Researcher: This site on a SnoaL-like domain-containing protein from Cellvibrio mixes aromatic rings with acidic side chains, across helices and loops. How can a nanobody cover the rings while satisfying charges that would otherwise prefer water?

Target: MLDQPENILHEKNELLVTRFLTSIFKHQITGQEKTALFSNTLMDTLSCQGFPEFNPQTSTELSGFLNYLLDVFRQPTISINTITADDTTVLIHFRIQGNHHEEFMGLTASCGKLLLTAHIRFTLRENKISEISMYNKHVSLTTNKGYTYELTNQQDPIPQ

Starting nanobody: QVQLQESGGGLVQAGGSLRLSCAASGYTFNIKIMGWYRQAPGKEREFVAAISRGGSTFYADSVKGRFTISRDNAKNTVYLQMNSLKPEDTAVYYCAARLPGERHLGYWGQGTQVTVSS

Predicted structure:
Amino acid sequence: MLDQPENILHEKNELLVTRFLTSIFKHQITGQEKTALFSNTLMDTLSCQGFPEFNPQTSTELSGFLNYLLDVFRQPTISINTITADDTTVLIHFRIQGNHHEEFMGLTASCGKLLLTAHIRFTLRENKISEISMYNKHVSLTTNKGYTYELTNQQDPIPQ
Amino acid sequence: QVQLQESGGGLVQAGGSLRLSCAASGYTFNIKIMGWYRQAPGKEREFVAAISRGGSTFYADSVKGRFTISRDNAKNTVYLQMNSLKPEDTAVYYCAARLPGERHLGYWGQGTQVTVSS
Repeated sequence: MLDQPENILHEKNELLVTRFLTSIFKHQITGQEKTALFSNTLMDTLSCQGFPEFNPQTSTELSGFLNYLLDVFRQPTISINTITADDTTVLIHFRIQGNHHEEFMGLTASCGKLLLTAHIRFTLRENKISEISMYNKHVSLTTNKGYTYELTNQQDPIPQ
Repeated sequence: QVQLQESGGGLVQAGGSLRLSCAASGYTFNIKIMGWYRQAPGKEREFVAAISRGGSTFYADSVKGRFTISRDNAKNTVYLQMNSLKPEDTAVYYCAARLPGERHLGYWGQGTQVTVSS
């Protein structure tokens, strides 16, 4: 029946994170469904680090940041390239791509394809997310003609 | 030190509009983000909207599509345009500023009352 309690917990932690991200970005839930997701997934005491532009410090601020990302990345496609978990941590390599609709990290909206990849570490307490850290952010913009402009956590984009 | 002064609050009928202003003075060079929070009687203070130095905007779900935050860097002033106001928007609205270190908003205004009648 059950293998080991730690394996079941690790899988639950991975599912919690995956469900949260797909609900927000893929299904784009709103209203009371979104409120229930946040209540079931996030601790009241939430801490975020390394976010672009704005580090949320409450679940409502996180919702505001996620709304902003959906405005930046129109018609988004996400992927979780890697995922590992232990009793208290889920680490992912996250990718989001979409039509560049709003200003993002110094890039003016361009109608090109905007891509963000990052490592995201979720810390869990009491079966809910208590901390989210984003690092190794890489941003690229691909124009309609196929030219790619990259930001490498530097002040200026690298020309192509 | 940074001082924040709100203005523009008042009484309005449901469906109406108000524009809040928050002027920052003092040592404002290092302000990374400015925002609006509100507190209704008997409730905790809640996030409404924020704008980064780079112009990115962030909104609570309850106000997205109705409220617009903007800034005038030359005047060190942030505005909150509130449209389609509802009685549930009734609260004291506080301007806040976050400096480097970003664990919390470090400076707060004294608040301006917004009252929306049905």

Modeller: The structures and binding effects discussed here are all computed, not measured. Numbering runs sequentially along each chain, without an antibody scheme. Initially, the binder's Ile33, Phe47 and Phe58 gather around the target's Phe54, while its Asp61, Lys64 and Arg98 form salt bridges with the target's Lys34, Asp71 and Glu61, respectively. Each round is compared with the parent, the best design so far.

Researcher: What does I33L+S52N do to the binder?

Modeller: It comes out far behind in the prediction. In the parent, Ile33 in CDR1 rests against the target's Phe54, and Ser52 in CDR2 hydrogen-bonds to the target's Glu53. The variant has no reliable placement, so we cannot tell whether the different branching of leucine or the longer asparagine is responsible.

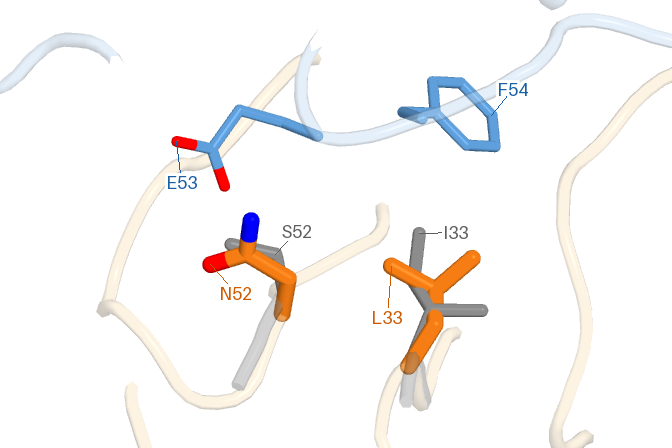
I33L+S52N laid onto the parent's pose near Glu53 and Phe54, with old side chains gray, new ones orange and target residues blue. Each close-up shows one of several predicted models, with close polar atoms joined by dashes; a bond that most other predictions lack is treated as absent in the text.

Researcher: And R103N, in CDR3?

Modeller: That comes out ahead in the prediction and becomes the parent. Arginine only grazes the target's Gln49 and Gln57, whereas Asn103 makes a backbone hydrogen bond to Gln57. Elsewhere, the binder's Tyr59 loses its backbone bond to the target's Asn67, and its Asp61 stops packing against Lys34. Shedding a long, little-used side chain may help, but these mixed contacts do not settle the reason.

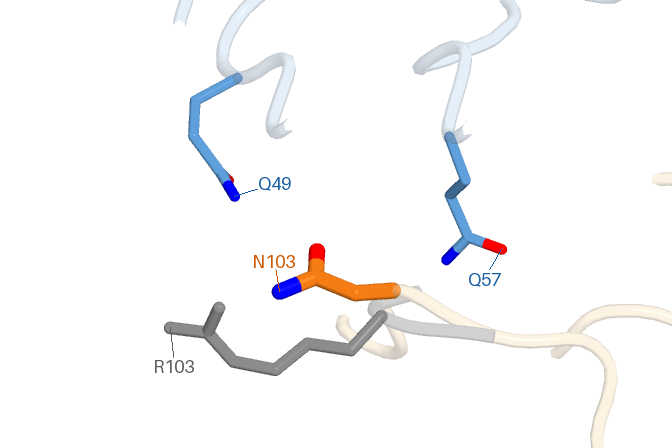
R103N beside the target's Gln49 and Gln57.

Researcher: How does F29S+S56G fare?

Modeller: The pair comes out ahead in the prediction, and both are carried forward. Position 29 in CDR1 has no lasting target contact with either side chain. In CDR2, Ser56 lies against the target's Glu53 and Tyr68 and hydrogen-bonds to Tyr68, while glycine only brushes them. Lost contacts do not explain a gain. Glycine may let the loop adopt a more comfortable shape, though neither replacement can be credited alone.

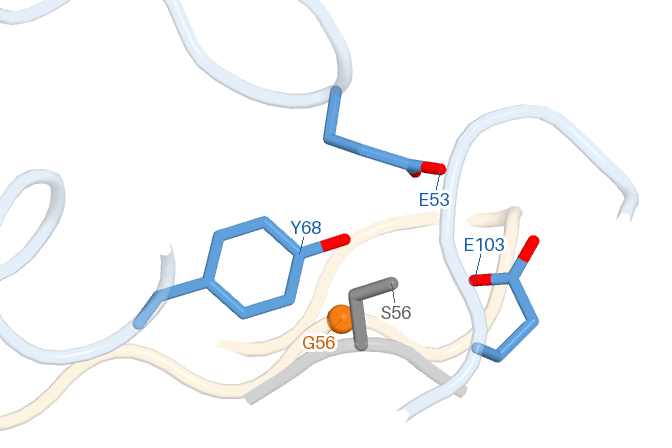
S56G with the target's Glu53, Tyr68 and Glu103.

Researcher: What about S52T+F58L, both in CDR2?

Modeller: It falls behind in the prediction. Phe58 spans the target's Glu53, Phe54, Gly64, Phe65 and Tyr68, and leucine keeps all but Glu53. Thr52 still touches Glu53 but hydrogen-bonds to the target's Glu103 instead. Some contacts appear elsewhere, while the binder's Arg98 loses its bond to the backbone of the target's Asn55. Weaker engagement of Glu53 is a plausible cost.

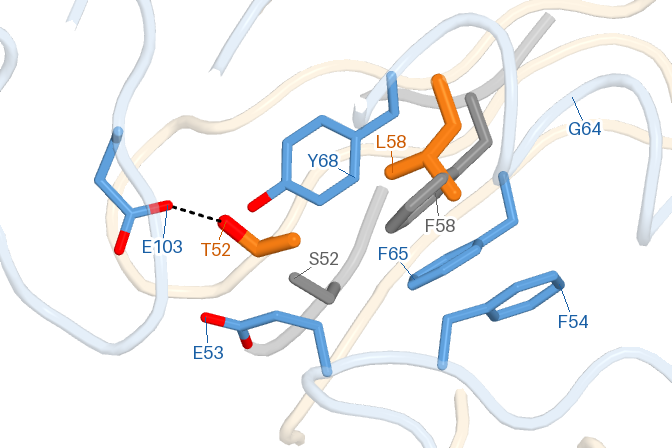
S52T+F58L among the target's Glu53, Phe54, Gly64, Phe65, Tyr68 and Glu103.

Researcher: And F58Y+N103D?

Modeller: This comes out far behind in the prediction. Tyr58 keeps the ring's contacts except with the target's Glu53. Asp103 makes a backbone hydrogen bond to the target's Gln57, which Asn103 only skims in the current parent. The contacts hardly account for so large a drop. Burying a hydroxyl could be costly, as could adding negative charge near an acidic surface.

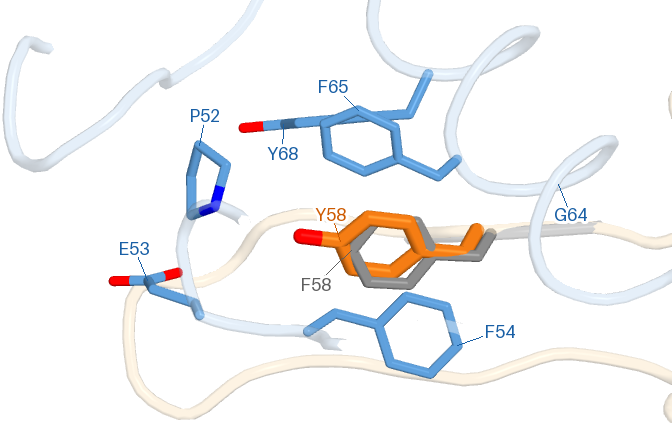
F58Y amid the target's Pro52, Glu53, Phe54, Gly64, Phe65 and Tyr68.

Researcher: What happens with G55S+G56R in CDR2?

Modeller: It comes out about level in the prediction, so the parent stays. Both glycines touch the target only lightly. Ser55 makes no lasting contact, while Arg56 lies along the target's Glu53, Tyr68 and Glu103 and forms a salt bridge with Glu103. Removing water from those charges and restraining a flexible side chain may cancel the benefit.

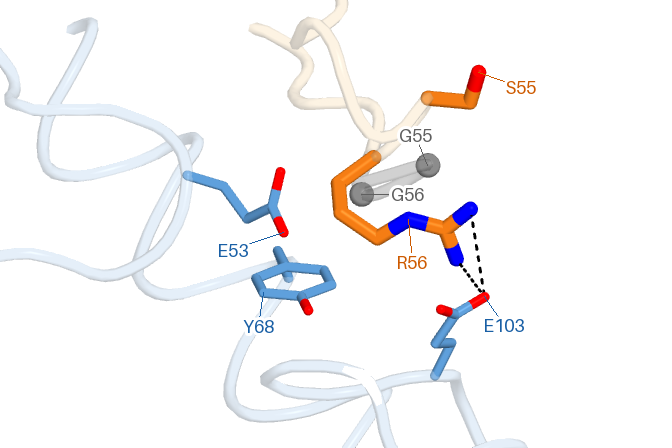
G55S+G56R near the target's Glu53, Tyr68 and Glu103.

Researcher: How about I33M+F58I?

Modeller: In the prediction it ends up behind. Met33 meets the target's Phe54 just as isoleucine does. Ile58 retains the contacts with the target's aromatic patch but loses Glu53. A branched aliphatic group may fit there less well than a flat ring, although methionine's flexibility could also cost something.

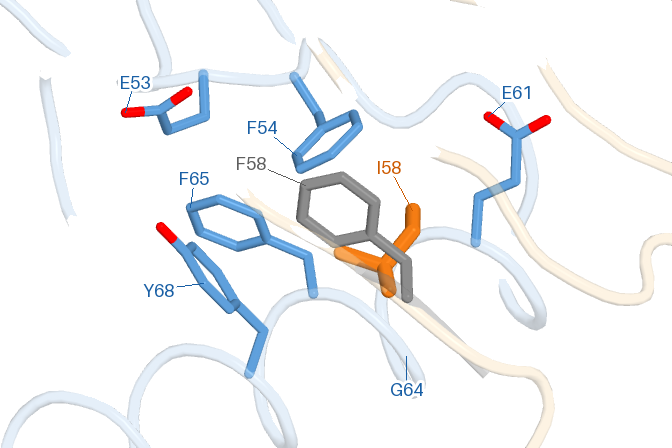
F58I with the target's Glu53, Phe54, Glu61, Gly64, Phe65 and Tyr68.

Researcher: And F58L+R98N?

Modeller: The variant lands far behind in the prediction, with no dependable pose. In the parent, Arg98 in CDR3 touches the target's Phe54 and Gln57, hydrogen-bonds to the Asn55 backbone and forms a salt bridge with Glu61. Short, neutral asparagine cannot supply that reach or charge. Leu58 still allows a pose when paired with Thr52, which casts suspicion on losing the arginine without isolating it.

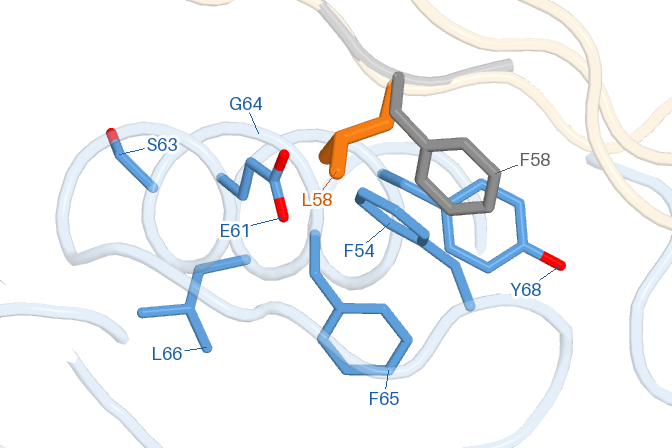
F58L laid onto the parent's pose near the target's Phe54, Glu61, Gly64, Phe65 and Tyr68.

Researcher: Where does S52N+F58V come out?

Modeller: Far behind in the prediction, and too uncertainly placed to read new contacts. In the parent, both Ser52 and Phe58 touch the target's Glu53. Lengthening one and shrinking the other may disturb the fit of CDR2 against that residue and the neighbouring rings.

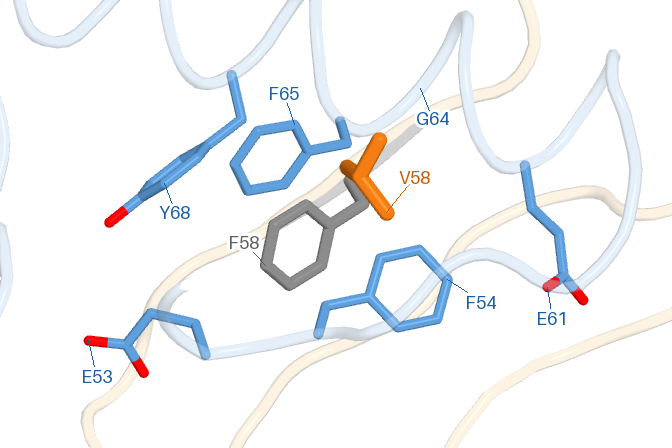
F58V laid onto the parent's pose by the target's Glu53, Phe54, Phe65 and Tyr68.

Researcher: What does G54W+F58H give?

Modeller: It comes out far behind in the prediction, in a different pose. The binder's Gly54, in CDR2, only brushes the target's Glu53 and Glu103. Trp54 hydrogen-bonds to Glu53 and covers much of the patch that Phe58 occupies in the parent, including the target's Phe54, Phe65 and Tyr68. The more polar His58 is left against the target's Phe54 and Ile158. The large indole apparently takes over the patch without making up for the original arrangement.

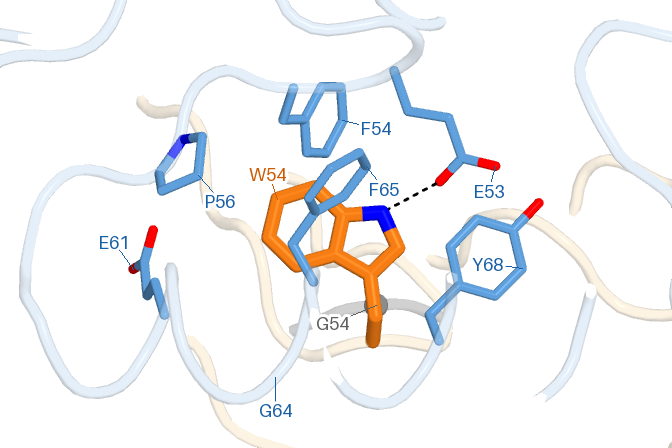
G54W, with the old binder laid onto the new pose, near the target's Glu53, Phe54, Phe65 and Tyr68.

Researcher: And F58Y+N103I?

Modeller: The prediction puts it far behind, with no trustworthy pose. The parent's Asn103 has only a faint contact with the target's Gln57, whereas Phe58 is central. Both Tyr58 variants do badly with different partners at position 103, which suggests that the hydroxyl is unwelcome, though those partners may contribute.

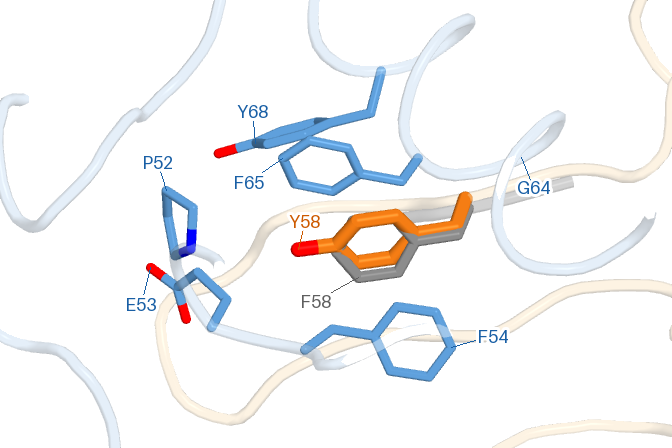
F58Y shown with the target's Pro52, Glu53, Phe54, Gly64, Phe65 and Tyr68.

Researcher: What does S52N do by itself?

Modeller: It comes out behind in the prediction. Ser52 both hydrogen-bonds to the target's Glu53 and sits snugly against it. Asparagine keeps the bond and adds one to the target's Glu103, but loses the close packing. The binder's Thr57 also gains bonds to the target's Glu102. I infer that a compact fit at position 52 matters more than extra hydrogen bonds. This replacement may also contribute to the earlier setbacks that include it.

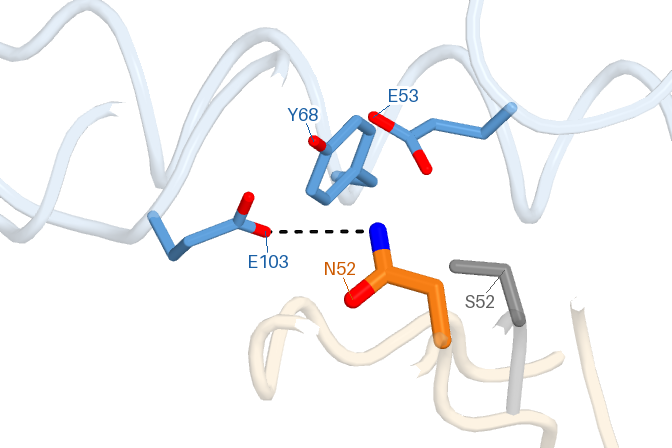
S52N beside the target's Glu53, Tyr68 and Glu103.

Researcher: How does G55A+F58V compare?

Modeller: It trails far behind in the prediction. Ala55, like glycine, just grazes the target's Glu53 and Glu103. Val58 still touches the aromatic patch but not Glu53. The binder's Ala50 gains contact with the target's Phe54, while its Phe47 loses the target's Thr60. Valine may be too small to fill the ring's space, and alanine could strain the turn.

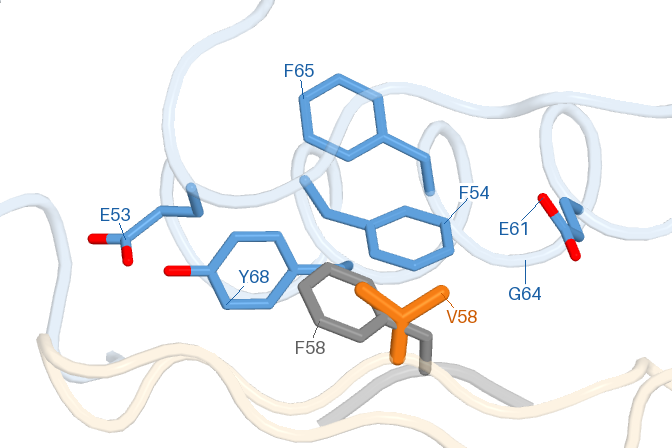
F58V among the target's Glu53, Phe54, Glu61, Gly64, Phe65 and Tyr68.

Researcher: What about K32R+G54N?

Modeller: This pair comes out ahead in the prediction and becomes the parent. Lys32 in CDR1 has no lasting contact, and arginine lightly touches the target's Glu53. Asn54 both rests against Glu53 and hydrogen-bonds to it, where glycine scarcely reaches. A small amide suits an exposed carboxylate, so it is the likelier contributor, but the two are not separated.

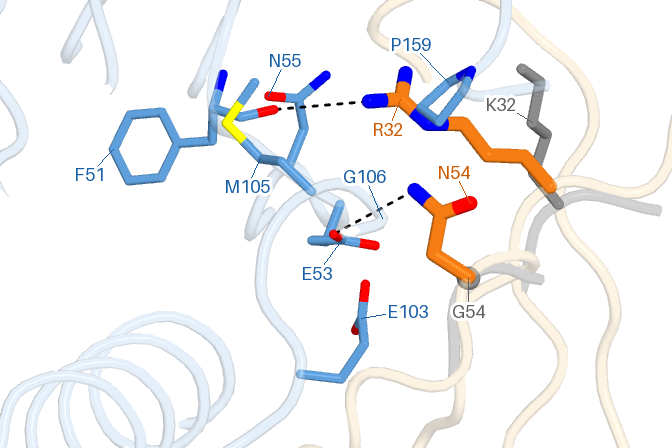
K32R+G54N near the target's Glu53, Asn55, Glu103, Met105 and Gly106.

Researcher: And N54G+H104R?

Modeller: That drops behind in the prediction. Restoring Gly54 gives up the bond and packing with the target's Glu53, while position 104 in CDR3 makes no lasting contact as histidine or arginine. Since Arg32 is still present, this supports a role for Asn54, though Arg104 could have an indirect effect.

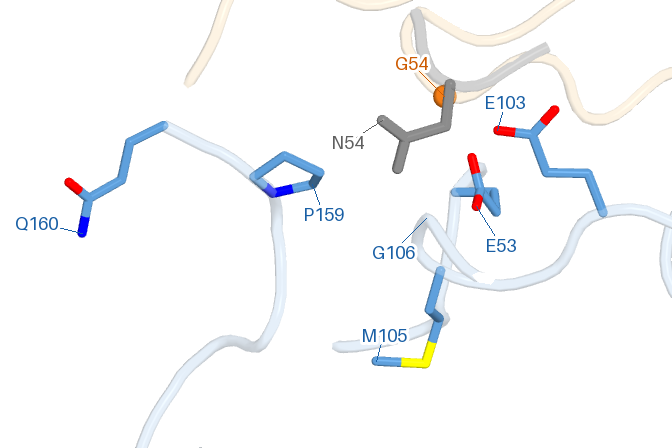
N54G beside the target's Glu53, Glu103, Met105 and Gly106.

Researcher: How does S52W+N54P fare?

Modeller: It comes out far behind in the prediction, without a credible pose. Both replacements remove side chains that hydrogen-bond to the target's Glu53 in the parent. Tryptophan probably crowds the space that serine fits, and proline restricts the backbone and has no hydrogen bond to donate.

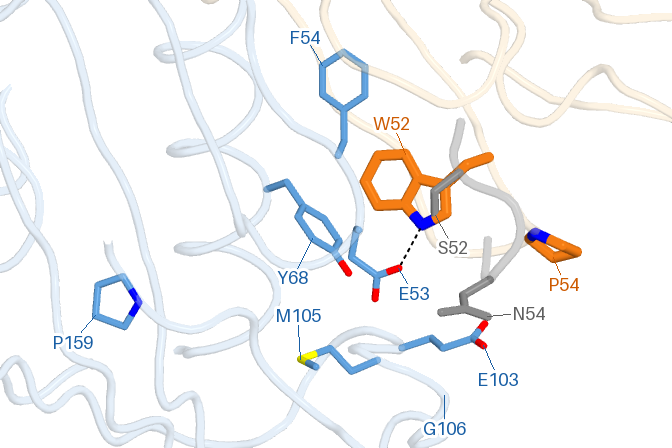
S52W+N54P laid onto the parent's pose near the target's Glu53, Phe54, Tyr68 and Glu103.

Researcher: Which design is best overall?

Modeller: The one carrying F29S+K32R+G54N+S56G+R103N. It comes out far ahead of the starting nanobody in the prediction, and its interface is modelled with confidence.

Final nanobody: QVQLQESGGGLVQAGGSLRLSCAASGYTSNIRIMGWYRQAPGKEREFVAAISRNGGTFYADSVKGRFTISRDNAKNTVYLQMNSLKPEDTAVYYCAARLPGENHLGYWGQGTQVTVSS

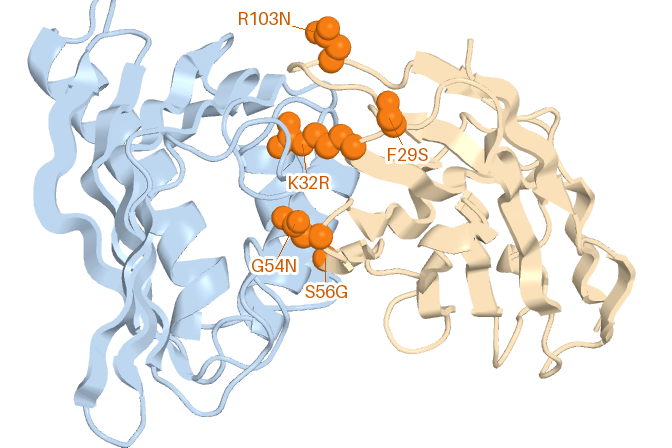
The whole final complex, with the target pale blue, the binder pale orange and side chains that differ from the start as orange spheres.

Researcher: So what does this target want from a binder?

Modeller: The predictions favor phenylalanine at binder position 58, against the target's Phe54, Gly64, Phe65 and Tyr68, with the binder's Ile33 and Phe47 also covering Phe54. Every variant with an aliphatic group or a more polar ring at 58 falls behind, although each carries a second replacement.

The target's Glu53 appears best served by small hydrogen-bond donors, the binder's Ser52 and Asn54. Its Glu61 pairs with the long, positive Arg98 and hydrogen-bonds to the framework's Tyr37. The framework's Asp61 and Lys64 complement the target's Lys34 and Asp71, though these framework residues are never varied. Glycine suffices at binder position 56, and asparagine is preferred to arginine at 103.

The predictions argue against enlarging Ser52 and, less directly, against tryptophan or proline at binder position 54 or giving up Arg98. An added hydrogen bond or salt bridge is no guarantee of better predicted binding, especially when it costs a close fit.